# Reading a nanobody interface, mutation by mutation

The target is a bacterial tyrosine specific protein phosphatases domain-containing protein, possibly just one domain of it: MRQPKWVKKGLLARSNRPGYPDRDVSLETVDEWIDRVKEMGIKSIICLLTDEQLEYYAGVPGGLIERYRQRGLTVKHIPITDPAHDPQGWRELEESLDLIYRAFECLPKPVLVHCSAGIDRTGEAIRYIMERSGVKPPRNTKGR

The starting binder is a 112-residue nanobody (VHH): EVQLVESGGGLVQAGGSLRLSCVASGITIENSFMAWYRQPPGNERDWVATIDGTSTAYADSVKGRFTVSRDNAKNTLYLQMNSLEPEDTATYYCWDIDRNIWGQGTLVTVSS

Co-folded model of the target and the binder:
């Protein structure tokens, strides 16, 4: 189970989605997960769920992403096909790593990254963010 | 040609205000994930503000003084800067995060 936990304390965290593995998740379950995340001091979420996986939160008024925002979190949604369901998801993930890193740069810290199980998509995103975290911004690569 | 062009920088007294503009051409920035960054002289580049659709976020150092907004009709991103302090002196850059495109920057100098 990939409960919310630090990858780098005060900066970057990871998790599975609220209520995993249930596919009909209540507002109460979502709010309890958000309470836990906020107690860690998390300010922003990068959410990698597909629109189909967001339908698991049909019981949450306004949906999961809007609930995060209502609870005071900044959210970037970057939908990536779940590789466990479709191998095409590995290519989408690879193609999205730079965008995920750019989102991490521009969101209030600490940032939490989650997908569904918190393993494949989240694991690669975290690895990439950590690999990139010492690299100077594009001032030198785009004529800056 | 795809470009982001910042303008509105200049010399201003402490306590003053400026509005920076970032005009996009060759792309439409409606609802784009965008940010303002600044680079103080001799220092690393710092995040200032982010806008994604209608959602905004700000660095603690500028919260309450700076406002990011977008005018879709003019294809322009704005940064309204109020109550300027000498520490706000920097070159300000806009960034289309979705497309990874940076502007050239506009210099803001805040004198005491």
């Amino acid at each position: 189970m990939r409960q919310p936990k630090w990858v780098k304390k005060g900066l970057l965290a990871r998790s599975n989605r609220p209520g995993y593995p249930d596919r009909d998740v209540s507002l109460e379950t979502v709010d309890e997960w958000i309470d836990r995340v906020k107690e860690m001091g998390i300010k922003s979420i990068i959410c990698l769920l597909t629109d189909e996986q967001l339908e698991y939160y049909a019981g949450v008024p306004g949906g999961l992403i809007e609930r995060y925002r209502q609870r005071g979190l900044t959210v970037k949604h970057i939908p990536i096909t779940d590789p466990a369901h479709d191998p095409q998801g590995w290519r989408e993930l690879e193609e999205s790593l730079d965008l995920i890193y750019r989102a991490f740069e521009c969101l209030p810290k600490p940032v939490l990254v989650h997908c569904s199980a918190g393993i494949d998509r989240t694991g690669e995103a975290i690895r990439y963010i950590m690999e990139r975290s010492g690299v100077k911004p594009p001032r030198n690569t785009k004529g800056r | 040609e795809v470009q982001l062009v910042e303008s509105g920088g200049g010399l201003v007294q402490a306590g003053g205000s400026l509005r920076l503009s970032c005009v996009a051409s060759g792309i439409t920035i409606e609802n784009s994930f965008m940010a303002w960054y600044r680079q103080p002289p001799g220092n690393e580049r710092d995040w200032v503000a982010t806008i994604d659709g209608t959602s905004t976020a700000y660095a603690d150092s500028v919260k309450g003084r700076f406002t990011v907004s977008r005018d879709n009709a003019k294809n322009t991103l704005y940064l309204q800067m109020n109550s300027l302090e000498p520490e706000d002196t920097a070159t300000y850059y806009c960034w289309d995060i979705d497309r990874n495109i940076w502007g050239q920057g506009t210099l803001v100098t805040v004198s005491s």

The site of interest on the target combines a strand (Thr74, Val75, Lys76), a helix (Leu99, Arg102, Ala103, Glu105, Cys106) and the loop after it (Leu107, Pro108), with Arg132 and Lys136 nearby. The nanobody has three variable loops, CDR1 to CDR3, on a supporting framework. Numbering runs sequentially along each chain rather than following an antibody scheme.

All structures and binding outcomes here are computed, and none is measured. Each trial mutates the best design so far and is compared with it.

## The CDR2 and CDR3 loops

Trial 1 changes the binder's threonine 50 to glutamate and arginine 99 to glutamine. The predicted effect is negative. Both mutations make the binder more negatively charged, but neither this variant nor the start can be placed reliably on the target, so no contacts explain the result.

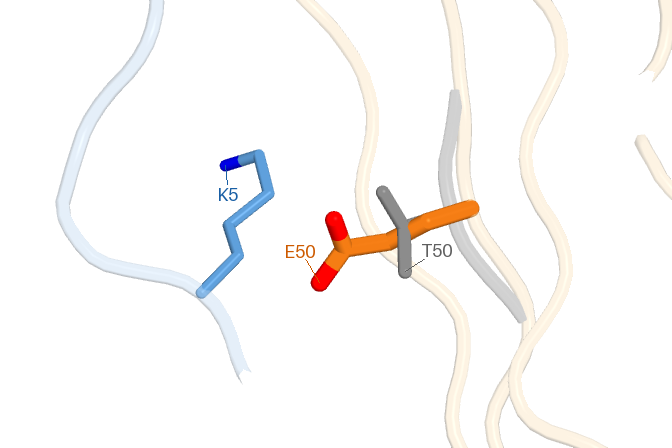
Threonine 50 to glutamate near target Lys5, with the old binder laid onto the new pose, the old side chain gray, the new one orange and the target residue blue. Only one of the repeated predictions is pictured each time, with dashes for its possible hydrogen bonds; only those that persist from model to model count as bonds in the text.

Trial 2 changes glutamate 30 to serine in CDR1, with aspartate 52 to tyrosine and serine 55 to isoleucine in CDR2. The variant is predicted to bind worse. Shedding acidic groups and adding hydrophobic bulk leaves the pose uncertain.

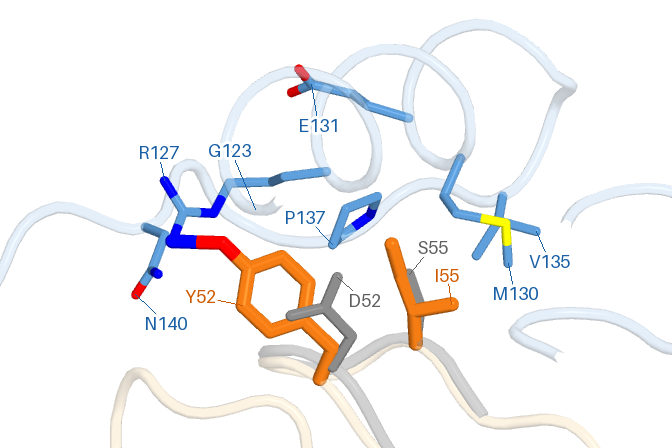
Serine 55 to isoleucine and aspartate 52 to tyrosine near target Arg127, Met130 and Glu131, with the old binder laid onto the new pose.

Trial 3 pairs serine 55 to phenylalanine with isoleucine 97 to threonine, and predicted affinity is lower. CDR2 gains a ring and CDR3 a hydroxyl, but there is no dependable interface to interpret.

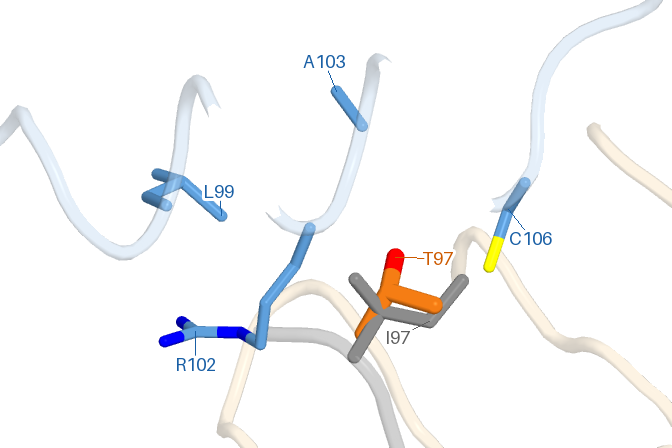
Isoleucine 97 to threonine near target Leu99, Arg102, Ala103 and Cys106.

Trial 4 changes only isoleucine 97 to aspartate, which is expected to hurt. This position may prefer a hydrophobic side chain, though the pose is still unresolved. The start remains the best design so far.

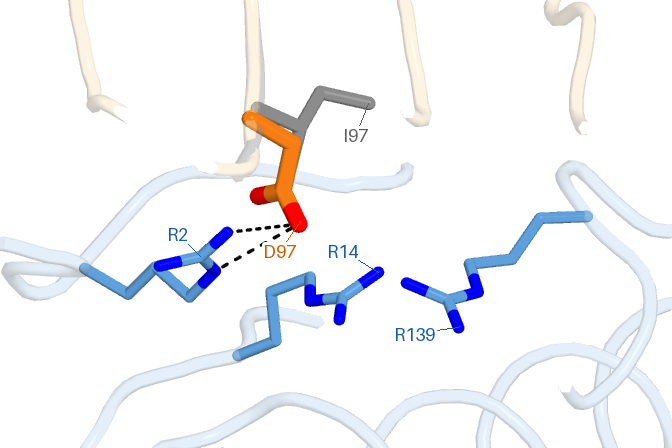
Isoleucine 97 to aspartate near target Arg2, Arg14 and Arg139, with the old binder laid onto the new pose.

Trial 5 changes aspartate 52 to leucine. Predicted affinity is far higher, and the mutation is kept. A well-defined pose appears, with binder Leu52 against target Lys76. Lysine has a long hydrocarbon stem beneath its charged tip, so leucine plausibly fits where a carboxylate would be costly to strip of water.

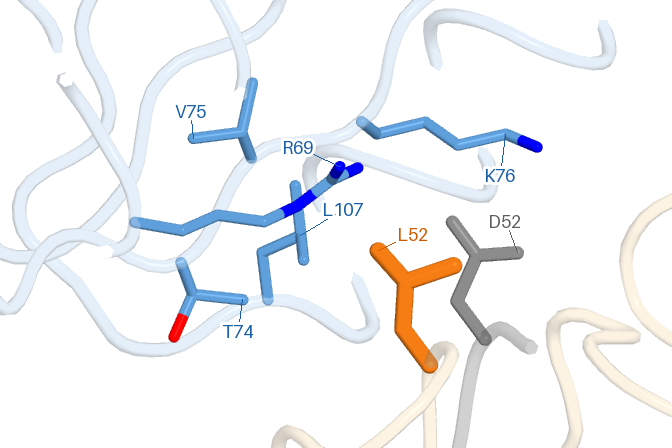
Aspartate 52 to leucine near target Thr74, Val75 and Lys76.

## Around the target helix

Trial 6 combines alanine 57 to phenylalanine, tryptophan 95 to methionine and arginine 99 to asparagine. The predicted effect is strongly negative. Binder position 57 still meets target Pro108, and binder position 99 has no stable contact before or after. Where Trp95 touches target Arg102 and Cys106, the slimmer Met95 reaches only Arg102. The pose shifts: binder Tyr37 gains a hydrogen bond to target Glu105, but Leu52 leaves target Lys76, and binder Ile97 and Asp98 lose their backbone hydrogen bonds to Arg102. These losses may outweigh the gains.

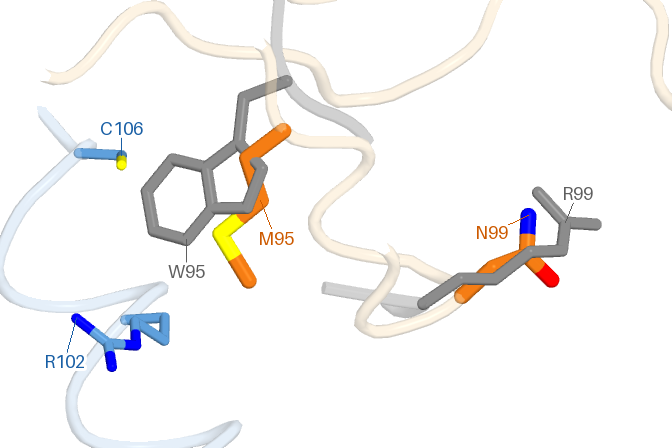
Tryptophan 95 to methionine and arginine 99 to asparagine, with target Arg102 and Cys106.

Trial 7 joins alanine 57 to phenylalanine with isoleucine 97 to leucine, a pair predicted to bind worse. In a shifted pose, binder residue 97 trades target Arg102 and Cys106 for Lys76 and Ala103, its backbone hydrogen bond moving to Lys76. Binder Tyr37 bonds to target Glu105, and binder Glu44 forms a salt bridge with target Arg132. The cost may lie with binder Phe33 and Leu52, which both lose contact with Lys76.

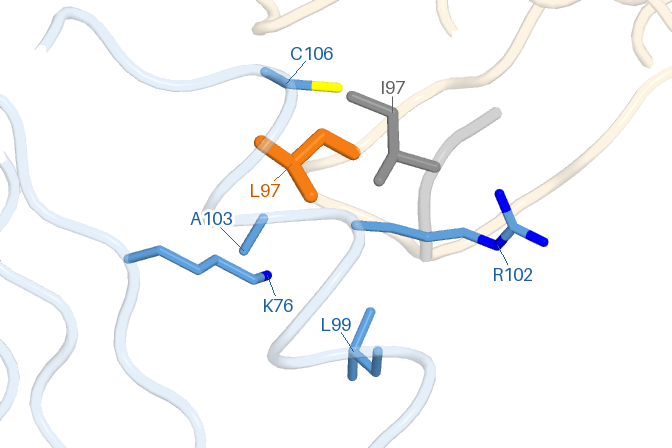
Isoleucine 97 to leucine near target Lys76, Arg102, Ala103 and Cys106.

Trial 8 changes leucine 52 to phenylalanine, aspartate 98 to glycine and asparagine 100 to glutamate. Predicted affinity is much lower, and the pose becomes unreliable. Beforehand, binder Leu52 touches target Lys76, Asp98 forms a salt bridge with that lysine, and Asn100 rests against target Arg102. Glycine cannot make the salt bridge, a plausible cause that this trial does not isolate.

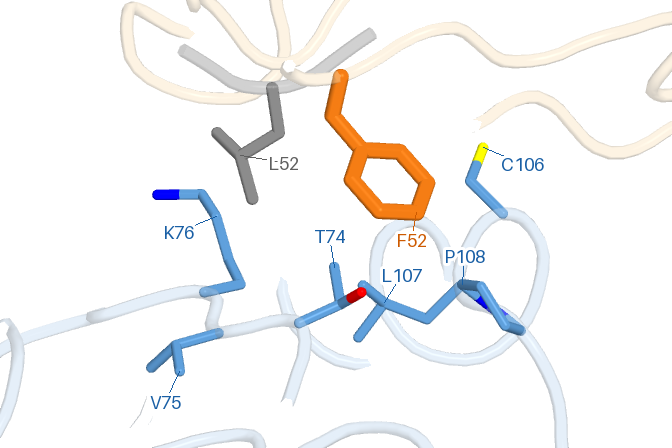
Leucine 52 to phenylalanine near target Thr74, Lys76 and Leu107.

Trial 9 tests isoleucine 97 to leucine alone, and it is expected to hurt badly. Binder Ile97 lies against target Arg102 and Cys106, whereas the leucine variant has no clear placement. The two side chains are isomers, so branching probably matters in these surroundings. The trial 5 design remains the best design so far.

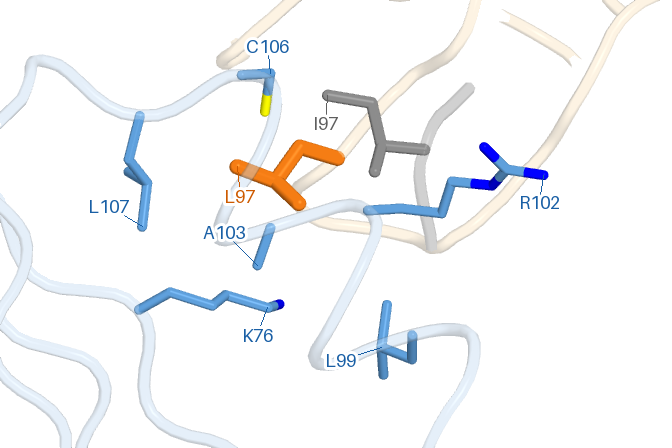
Isoleucine 97 to leucine near target Arg102, Ala103, Cys106 and Leu107.

Trial 10 combines alanine 57 to phenylalanine, tryptophan 95 to methionine and isoleucine 97 to leucine. This design is predicted to bind better, and all three mutations carry forward. Binder Phe57 stays on target Pro108, and Met95 touches target Arg102. Leu97 spans target Arg102, Ala103 and Cys106, with a backbone hydrogen bond to Lys76. As the pose shifts, binder Tyr37 gains contact with Arg102 and a hydrogen bond to Glu105, while binder Leu52 leaves Lys76 and Asp98 loses its backbone bond to Arg102.

Only Met95 separates this design from trial 7. Its flexible chain may give Leu97 room that the rigid tryptophan denies. Since Met95 also appears in trial 6, its predicted benefit seems to depend on its neighbours.

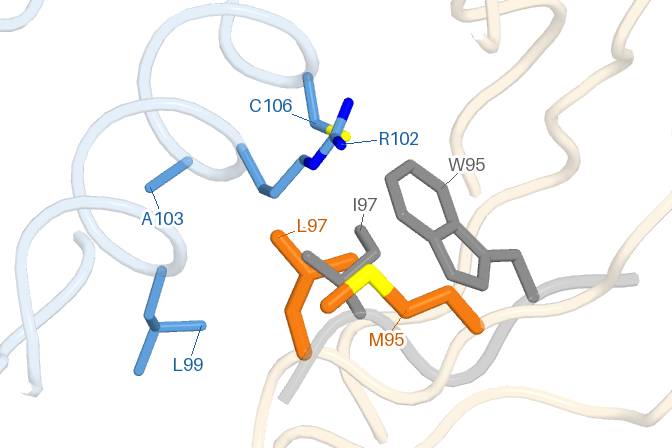
Isoleucine 97 to leucine and tryptophan 95 to methionine near target Leu99, Arg102, Ala103 and Cys106.

## The target strand and adjoining loop

Trial 11 changes phenylalanine 57 to threonine and asparagine 100 to arginine. The predicted effect is strongly negative, and no trustworthy pose remains. Binder Phe57 otherwise covers target Pro108, and Asn100 touches target Leu99. Aromatic rings stack well on proline, so threonine may be too small. Alternatively, the new arginine may be repelled by target Arg102.

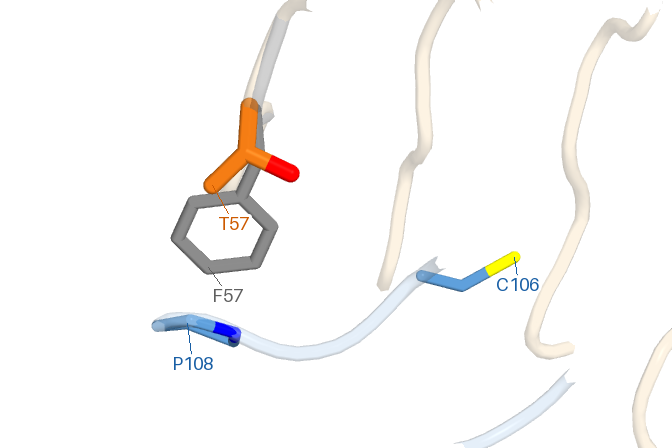
Phenylalanine 57 to threonine near target Cys106 and Pro108, with the variant laid onto the earlier pose.

Trial 12 changes glycine 53 to aspartate. Predicted affinity is essentially unchanged, and the mutation is not kept. Neither residue makes a lasting target contact, which probably explains the tolerance.

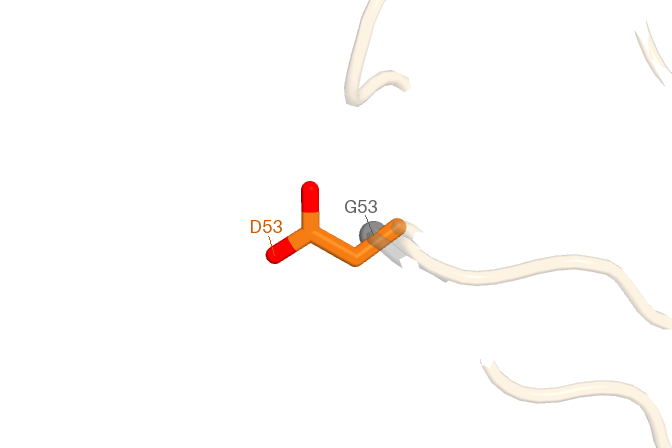
Glycine 53 to aspartate, with no target residue close enough to draw.

Trial 13 changes phenylalanine 33 to isoleucine, and the variant is predicted to bind far worse. Binder Phe33 touches target Lys76, Cys106 and Leu107, bridging strand, helix and loop. With isoleucine the pose is undefined. Hydrophobicity alone appears insufficient, and the broad, flat ring is probably what fits.

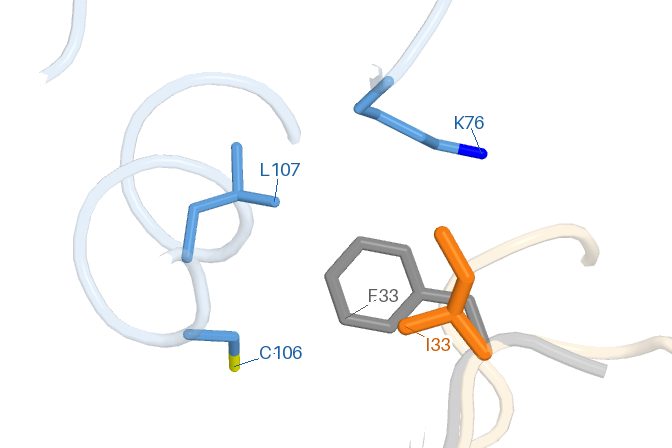
Phenylalanine 33 to isoleucine near target Lys76, Cys106 and Leu107, with the variant laid onto the earlier pose.

Trial 14 changes leucine 52 to aspartate, phenylalanine 57 to isoleucine and asparagine 100 to aspartate. Together they are expected to hurt greatly, and the binder's placement becomes doubtful. Leu52 by now only grazes target Thr74, but restoring aspartate may undo the gain of trial 5. Removing the ring from target Pro108 or putting a charge beside target Leu99 could also contribute.

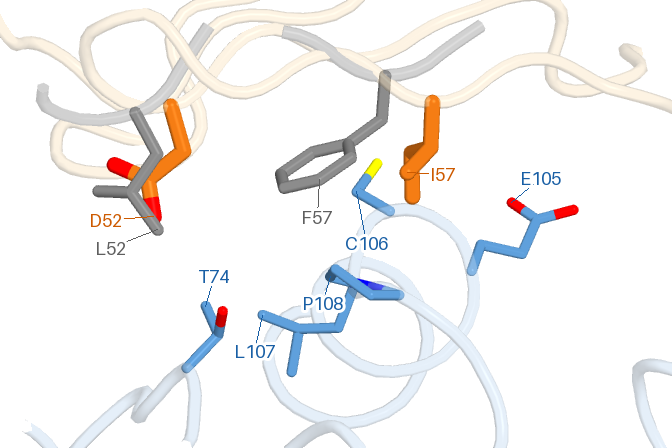
Phenylalanine 57 to isoleucine and leucine 52 to aspartate near target Thr74, Leu107 and Pro108.

Trial 15 pairs phenylalanine 33 to tyrosine with phenylalanine 57 to leucine. Predicted affinity is far lower, with no settled pose. Tyrosine's hydroxyl may fit poorly among target Lys76, Cys106 and Leu107, while leucine offers target Pro108 no aromatic face. The two effects cannot be separated.

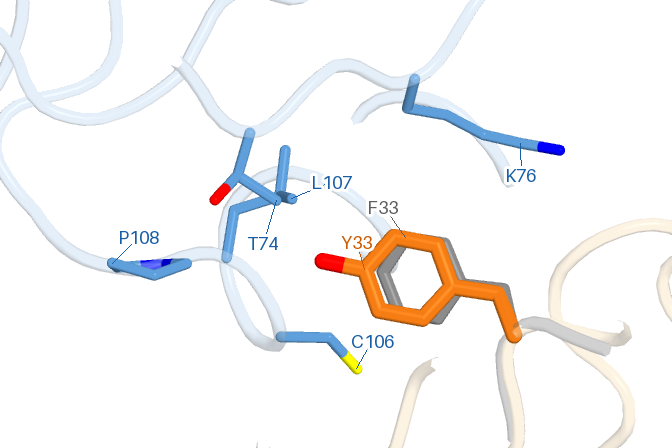
Phenylalanine 33 to tyrosine near target Lys76, Cys106 and Leu107, with the variant laid onto the earlier pose.

Trial 16 changes phenylalanine 33 to tyrosine, threonine 50 to tyrosine and aspartate 98 to glutamine. The variant is predicted to bind much worse and cannot be placed with confidence. Binder Thr50 nestles against target Cys106 and hydrogen-bonds to its backbone, a close fit that tyrosine probably cannot copy. Neutral glutamine also gives up the salt bridge to target Lys76, and Tyr33 remains a suspect.

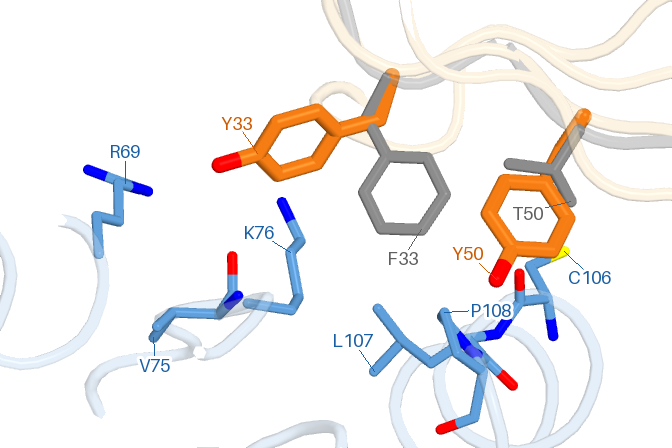
Threonine 50 to tyrosine and phenylalanine 33 to tyrosine near target Lys76, Cys106 and Pro108, with the variant laid onto the earlier pose.

Trial 17 changes glutamate 30 to arginine and leucine 52 to glutamine. The predicted effect is positive, and both are kept. Where Leu52 only brushes target Thr74, Gln52 hydrogen-bonds to the backbone of target Val75. Binder Phe57 gains contact with Thr74, while Leu97 loses its backbone bond to target Lys76. An amide suits a strand's exposed backbone, making Gln52 a plausible contributor. However, binder position 30, which has no stable contact before or after, could act through its charge, so the credit belongs to the pair.

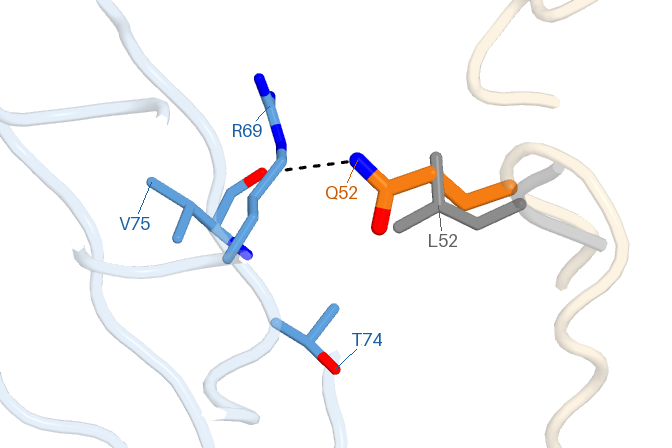
Leucine 52 to glutamine near target Arg69, Thr74 and Val75.

## The whole interface

The best design overall comes from trial 17: EVQLVESGGGLVQAGGSLRLSCVASGITIRNSFMAWYRQPPGNERDWVATIQGTSTFYADSVKGRFTVSRDNAKNTLYLQMNSLEPEDTATYYCMDLDRNIWGQGTLVTVSS

It differs from the start by Arg30, Gln52, Phe57, Met95 and Leu97. It is predicted to bind far better, through a confidently modelled interface.

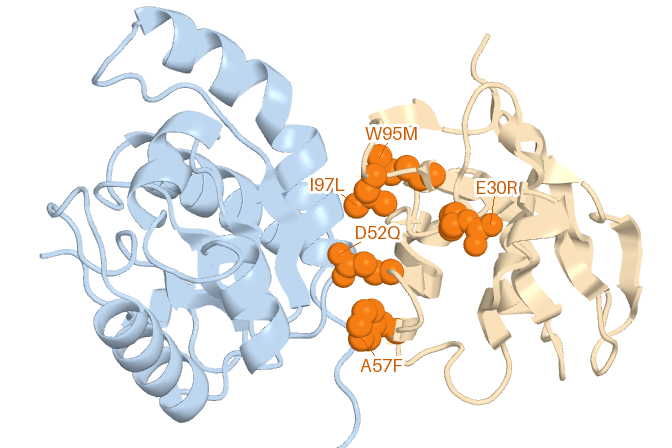
The final complex, with the target pale blue, the binder pale orange and side chains that differ from the start as orange spheres.

The predictions favor a hydrophobic centre edged with polar contacts. Binder position 33 suits phenylalanine across target Lys76, Cys106 and Leu107, and position 57 appears to suit a ring over Pro108. Against the target helix, flexible Met95 and aliphatic Leu97 are favored in combination with Phe57.

Around that centre, the predictions favor a small hydroxyl side chain at binder position 50, a neutral amide at 52 and an acid at 98 facing target Lys76, although each preference rests on combined mutations. The framework also takes part: Tyr37 and Trp47 meet target Glu105 and Cys106, and Asp46 forms a salt bridge with target Lys136.

The predictions argue against aspartate at binder position 52, isoleucine at 33 and leucine at 97 while Trp95 remains. More tentatively, they disfavor tyrosine at 33, aromatic bulk at 50 or 52, and a charge of either sign at 100.